# Fitting a nanobody to a LexA DNA-binding domain

How does a binder grip a surface that mixes charge, grease and exposed backbone? The target, a LexA repressor DNA-binding domain-containing protein, poses this problem where its N-terminal loop runs into a helix, with lysines interspersed among leucines.

Target: MTKALLLTKKQLKVYDFINSHIDKERVPPTVREIAAHYKSVHSNVWRILRSLESSGYIKIHPAKPRGIEVLK

Starting nanobody: DVQLVESGGGLVQPGGSLRLSCAASGRTFSTRVMGWFRQAPGKAREFVVAILGGIVINDAVSLEGRFTISRDNAKNTVYLQINSLRPEDTAVYYCASDSNVDGYLIISPGTMDYWGQGTLVTVSS

The predicted pose of the binder on its target:
């Protein structure tokens, strides 16, 4: 049987980073922290976060500092 | 190249448990999809469960909750805990790994690049 997700491996690795950051630091990372970790621009990080949100992996609370919430 | 070696198979009674191990070579272990497959006699090899980083990827076999994957990055080892074993779980269990190439996550026997030799699990009836 084949298991397929609508996410790339890169998108899932960002999700893993978010979970690991919460585990270690007890708070979700900021967009800036994610971008720094992957040496990526903020717009690319936002694209990945929106994909994770649309797939039900996270919720983004735009008015909240460190507003990434893990759902899975 | 990556080399994978399974261990921990054996003969168990129904309702029992086993922990399978997959020792991996190479420094890219933590960045690859690592998965467990099984093949019962006369059947196609089937996906059980996988892990990418700390993210578990389940499918029909593992969704029952009897199969738990974990990893130890210090030992480059992936584990499969199988609980409440049933005769239908009798199979050769294989560890497999993909390449580091990005793309949509697709897990099947055809998308995995590296395989171990397998370890036999036999559940007596």
């Amino acid at each position: 049987m084949t298991k397929a997700l609508l996410l790339t491996k890169k998108q899932l690795k960002v999700y893993d980073f978010i979970n690991s950051h919460i585990d270690k630091e007890r708070v979700p990372p900021t967009v800036r922290e994610i971008a720094a970790h992957y040496k990526s621009v903020h717009s690319n990080v936002w694209r990945i976060l929106r994909s994770l949100e649309s797939s039900g992996y996270i919720k983004i609370h735009p008015a909240k500092p460190r507003g990434i919430e893990v759902l899975k | 190249d990556v080399q994978l070696v399974e261990s921990g198979g054996g003969l168990v009674q129904p309702g029992g448990s086993l922990r399978l191990s997959c020792a991996a070579s190479g420094r890219t272990f933590s960045t690859r999809v690592m998965g467990w497959f099984r093949q019962a006699p006369g059947k196609a090899r089937e996906f059980v469960v996988a892990i990418l980083g700390g993210i578990v990827i389940n499918d029909a076999v593992s969704l029952e909750g009897r199969f738990t994957i974990s990893r130890d990055n210090a030992k480059n080892t992936v584990y499969l805990q199988i609980n409440s074993l049933r005769p239908e779980d009798t199979a050769v269990y294989y560890c497999a790994s993909d390449s580091n190439v990005d793309g949509y996550l697709i897990i099947s026997p055809g998308t995995m690049d590296y395989w171990g030799q397998g370890t036999l699990v036999t559940v007596s009836s």

Numbering is sequential along each chain, not an antibody scheme. All structures and outcomes are computed predictions, with no measurements behind them.

Initially, the binder's CDR3 follows target residues T2 to K10, while CDR2 meets the helix and target K3. Each candidate is made from the running best and compared with it; only improvements are carried forward.

## I106G

Might I106G be expected to bind the target more poorly?

Result: Yes, far poorer binding is expected. CDR3's I106 only grazes target T2, K3 and A4, yet with glycine no reliable complex emerges. Those contacts hardly explain the loss; glycine may leave the loop too flexible.

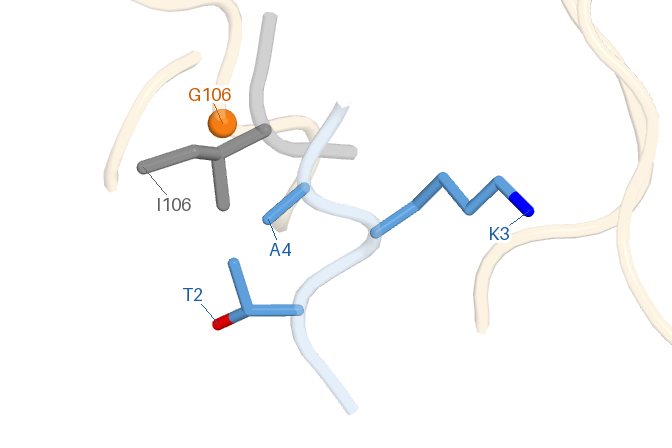
I106G beside target T2, K3 and A4, with the old side chain gray, the new residue orange and target residues blue. Here and below, any dashes link polar atoms that lie close in one sampled model; the description keeps to bonds found in a majority of the models.

## D102E

What is the expected affinity change for D102E?

Result: None to speak of, so D102 stays. Either acid at this CDR3 position hydrogen-bonds to the backbone of target K9 and K10. The longer glutamate also bonds to target T8 and touches K9, while binder L52 loses its K9 contact.

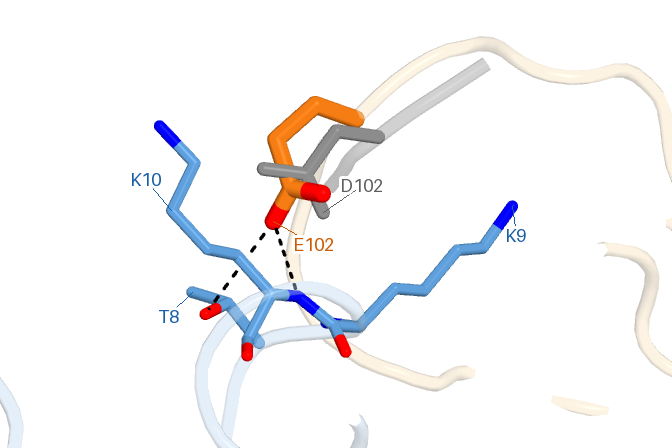
D102E with target T8, K9 and K10.

## I107Q

How should I107Q bind compared with the running best?

Result: It is predicted to bind far more weakly. CDR3's I107 pairs backbone to backbone with target K3, whereas the variant cannot be placed with confidence. Glutamine has the same backbone groups, so its polar side chain is the likely problem.

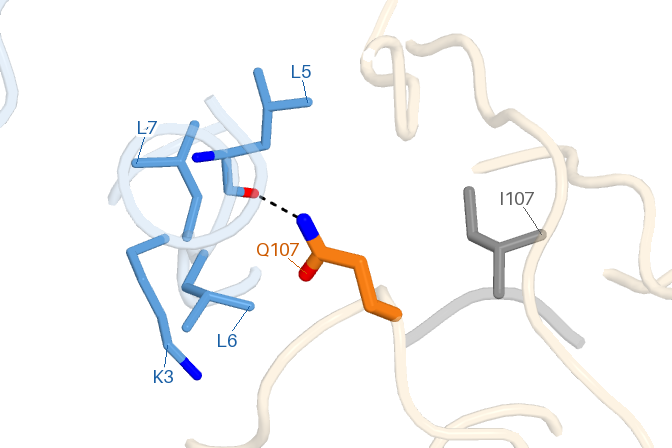
I107Q with target K3, L5, L6 and L7.

## I107E

Our budget covers only variants predicted to improve binding. Does I107E qualify?

Result: It doesn't; predicted binding falls sharply. An acid near target K3 looks attractive, but the backbone-paired arrangement gives way to an uncertain one. As with glutamine, losing a hydrophobic side chain may unsettle CDR3.

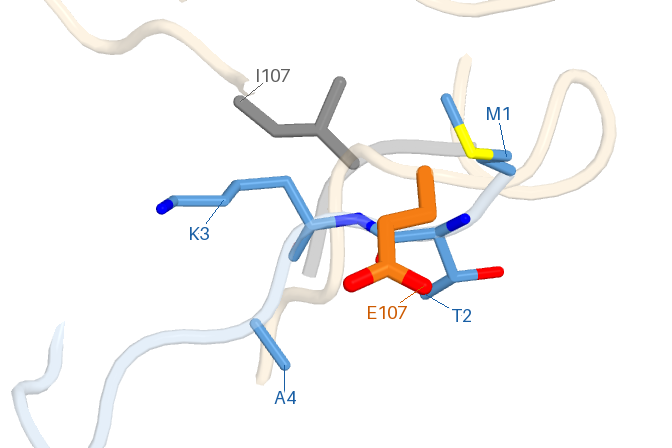
I107E, laid onto the earlier design's pose, with target M1, T2, K3 and A4.

## T31V

In brief, what is the expected effect of T31V?

Result: It is expected to diminish binding greatly. CDR1's T31 hydrogen-bonds through its backbone to target K13; the variant has no dependable binding geometry. Valine replaces a hydroxyl with a methyl, and the backbone contact does not explain why that matters.

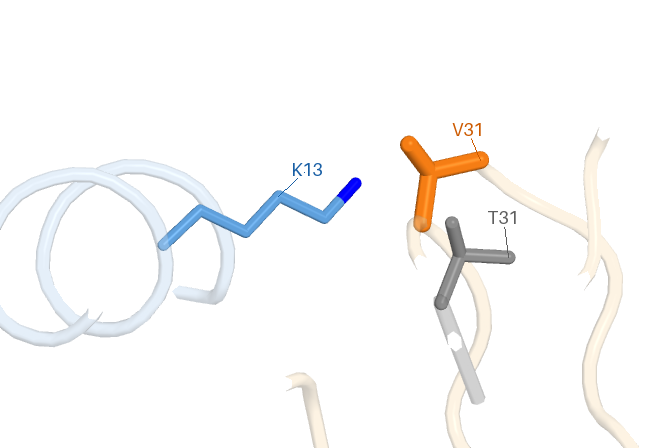
T31V with target K13.

## I107M

Say we engineer I107M into the binder. Gain, loss or no real change?

Result: No real change is predicted, and I107 stays. Methionine keeps the backbone bond to target K3 and rests against that lysine, while binder I57 loses contact with it. Set beside glutamine and glutamate, this suggests the position needs a hydrophobic side chain.

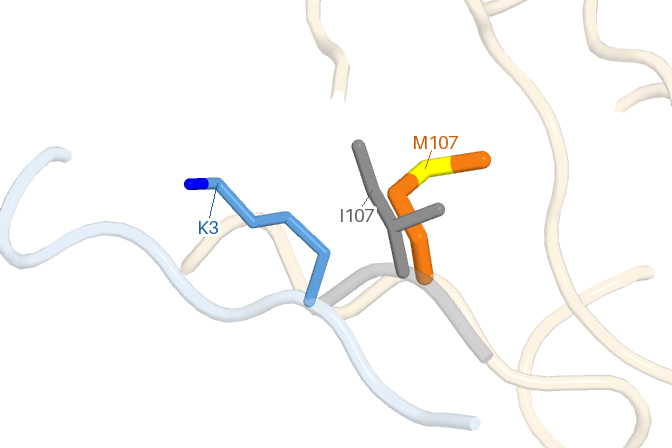
I107M with target K3.

## G53Y

Might G53Y be expected to bind more poorly?

Result: No; it is predicted to bind better and becomes the running best. CDR2's G53 scarcely reaches target D16. Tyrosine lies against target L12, K13 and D16 and hydrogen-bonds to the K9 backbone, plausibly filling unused space along the helix.

Nearby, binder S99 replaces V101 in bonding to target K9, and binder T31 and L52 release target K13.

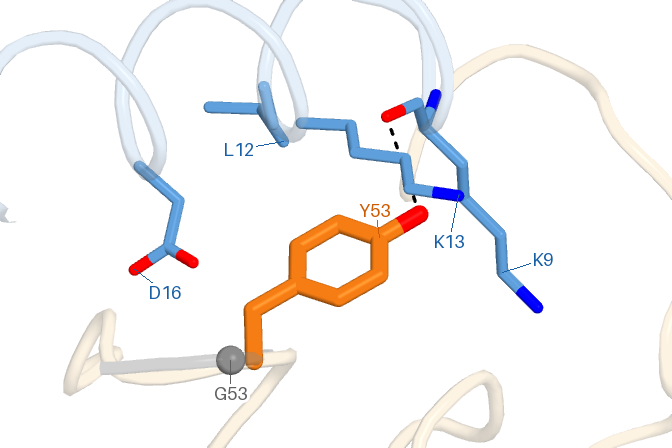
G53Y with target K9, L12, K13 and D16.

## Y104W

What affinity change is expected from adding Y104W?

Result: Essentially none, so Y104 stays. Either aromatic ring at this CDR3 position covers target L6, L7 and T8. Binder L105 gains packing against target L7, but the larger ring itself reaches no new residue.

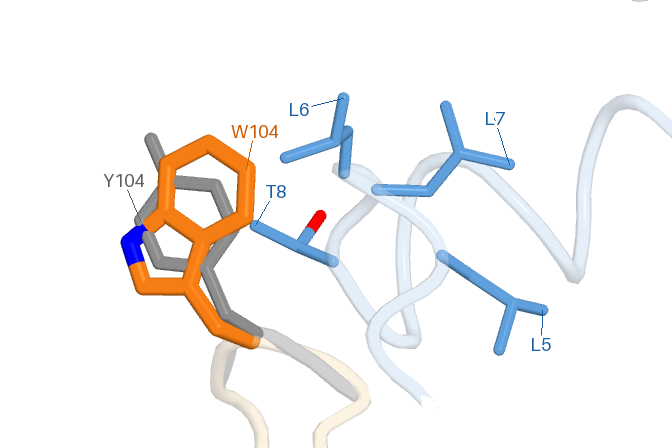
Y104W with target L5, L6, L7 and T8.

## D98S

How should D98S bind relative to the running best?

Result: Far more weakly, by prediction. CDR3's D98 forms a salt bridge with target K9, whereas the short, neutral serine makes no lasting contact. Binder D102 and G103 also lose their hydrogen bonds to the target backbone, although Y53 gains packing on target K9. The bridge may therefore hold neighbouring contacts in register.

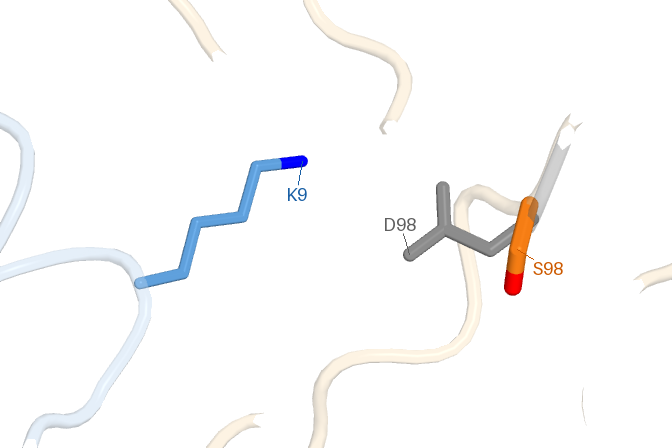
D98S with target K9.

## L105K

Only predicted improvements fit the budget. Does L105K qualify?

Result: It doesn't; modelled binding goes down. CDR3's L105 pairs with the backbone of target L5 and L7 and nestles against L5 and L12. Lysine keeps the L5 contacts but loses the others, and binder G103 loses its bond to target K9. Placing a positive charge close to K9 probably adds repulsion to the poorer hydrophobic fit.

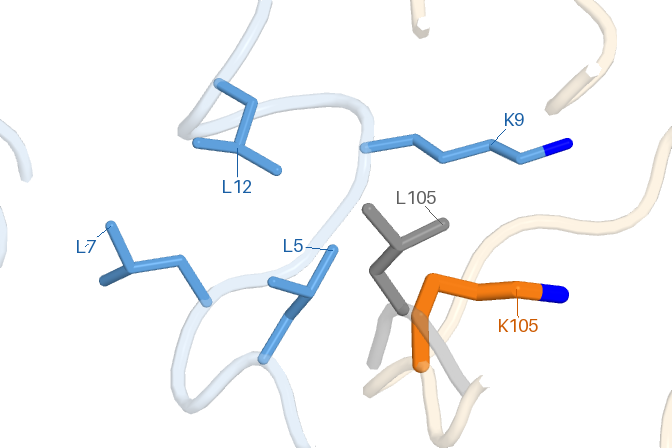
L105K with target L5, L7, K9 and L12.

## D98L

For a short report, what is D98L expected to do to binding?

Result: It is expected to diminish it severely. Leucine cannot form the salt bridge to target K9, and no trustworthy complex is found. With both a polar and a greasy replacement faring badly, the negative charge appears to be what counts.

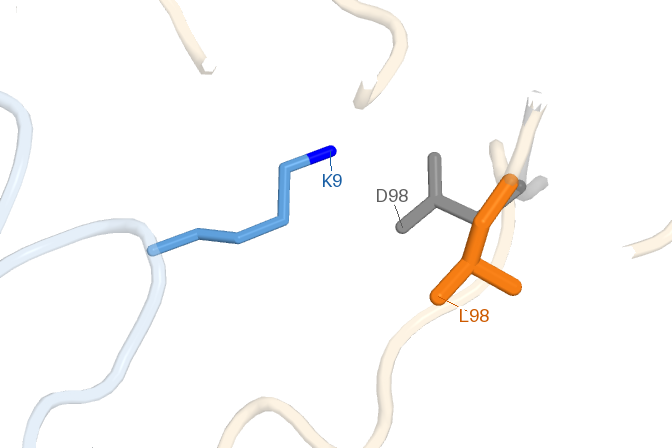
D98L with target K9.

## Y53Q

Suppose we introduce Y53Q. Gain, loss or no real change?

Result: A predicted loss, so Y53 stays. Glutamine touches target K13 and hydrogen-bonds to D16, but gives up the L12 packing and K9 backbone bond. Binder T31, L52, S99 and V101 revert to their earlier contacts. A slim polar side chain apparently cannot replace the ring's broad coverage.

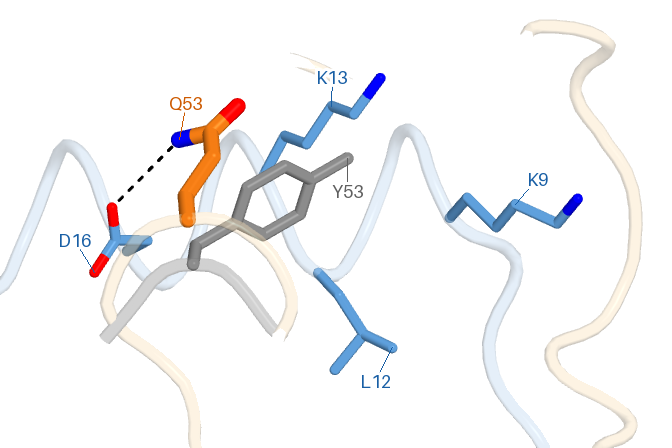
Y53Q with target K9, L12, K13 and D16.

## D59Y

Might D59Y be expected to weaken binding?

Result: No; predicted binding is similar, and D59 stays. This CDR2 aspartate merely brushes target M1 and K3. Tyrosine leans on both, but binder N58 loses its backbone hydrogen bond to K3, perhaps cancelling any benefit.

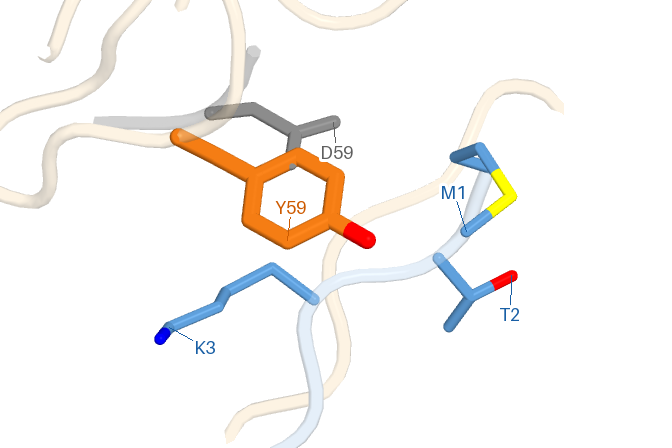
D59Y with target M1, T2 and K3.

## G54Q

What is the expected affinity change for G54Q?

Result: An increase is expected, making G53Y+G54Q the running best. Both residues at this CDR2 position hydrogen-bond through their backbone to target D16, so the contacts do not explain the gain. Replacing glycine may stiffen the loop.

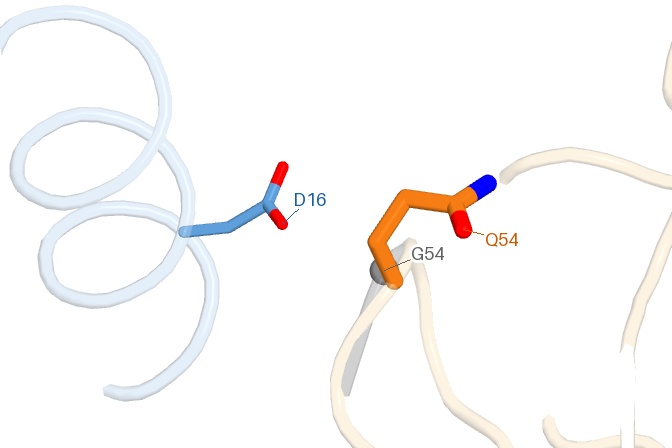
G54Q with target D16.

## L105I

How should L105I bind compared with the running best?

Result: It is predicted to bind more tightly and is carried forward. Isoleucine preserves leucine's backbone bonds and its packing against target L5 and L12, and adds packing against L7, T8 and K9. Binder I57 also reaches target L5. Branching nearer the backbone seems to fit this leucine-rich patch more snugly, without the charge that lysine brings.

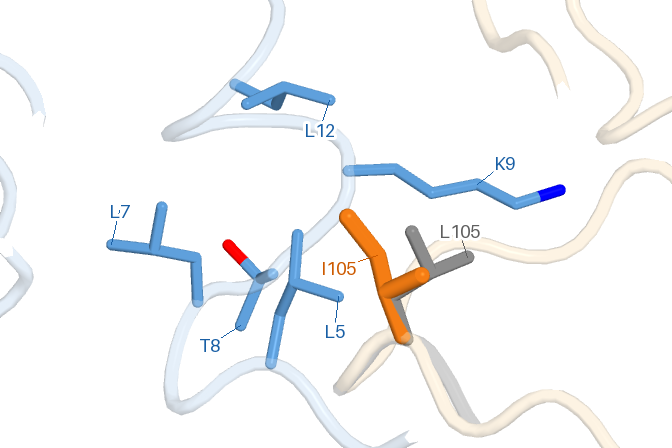
L105I with target L5, L7, T8, K9 and L12.

## D102E with G53Y+G54Q+L105I

With a budget for predicted improvements only, does D102E qualify in this background?

Result: It doesn't; computed binding is flat, and D102 stays. Glutamate again keeps the hydrogen bonds to the backbone of target K9 and K10 and adds packing against K9. Either acid seems to suit the start of the helix, where backbone amides often welcome a carboxylate.

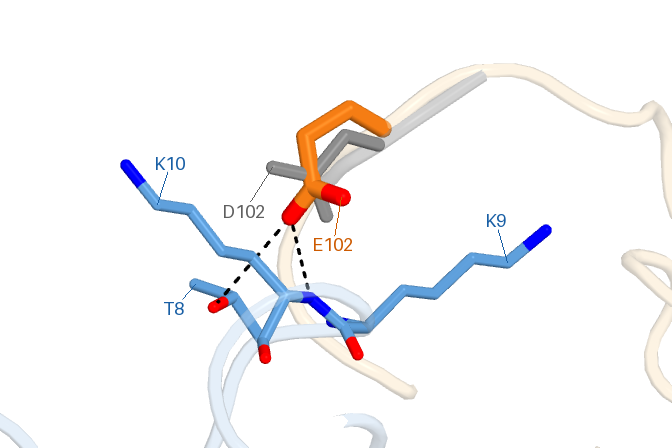
D102E in this background, with target T8, K9 and K10.

## What this target wants

The overall best is G53Y+G54Q+L105I, predicted to bind far better than the start, with a confidently modelled interface.

Final nanobody: DVQLVESGGGLVQPGGSLRLSCAASGRTFSTRVMGWFRQAPGKAREFVVAILYQIVINDAVSLEGRFTISRDNAKNTVYLQINSLRPEDTAVYYCASDSNVDGYIIISPGTMDYWGQGTLVTVSS

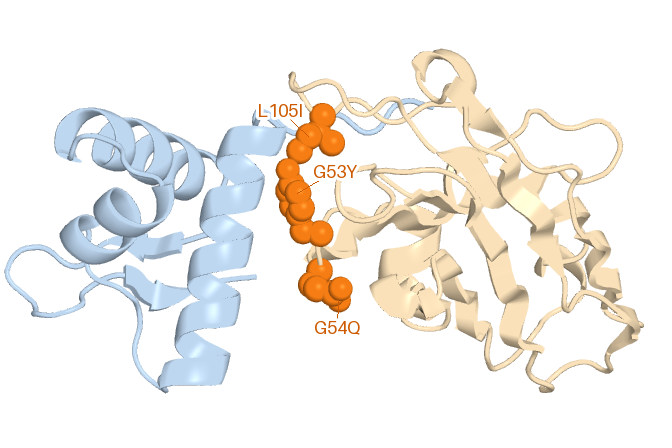
The final complex, with the target pale blue, the binder pale orange and the G53Y+G54Q+L105I side chains as orange spheres.

The predictions favor a CDR3 that pairs with the target's backbone through binder positions 103, 105 and 107. Its preferred side chains are aspartate at 98 for target K9, either acid at 102, an aromatic at 104, isoleucine at 105 and 106, and isoleucine or methionine at 107. Against the helix, they favor tyrosine at binder position 53 and glutamine at 54.

They argue against neutralizing binder D98, placing a positive charge at 105, using glycine at 106, making 107 polar or giving up the ring at 53. T31V is also disfavored, at least in the starting design.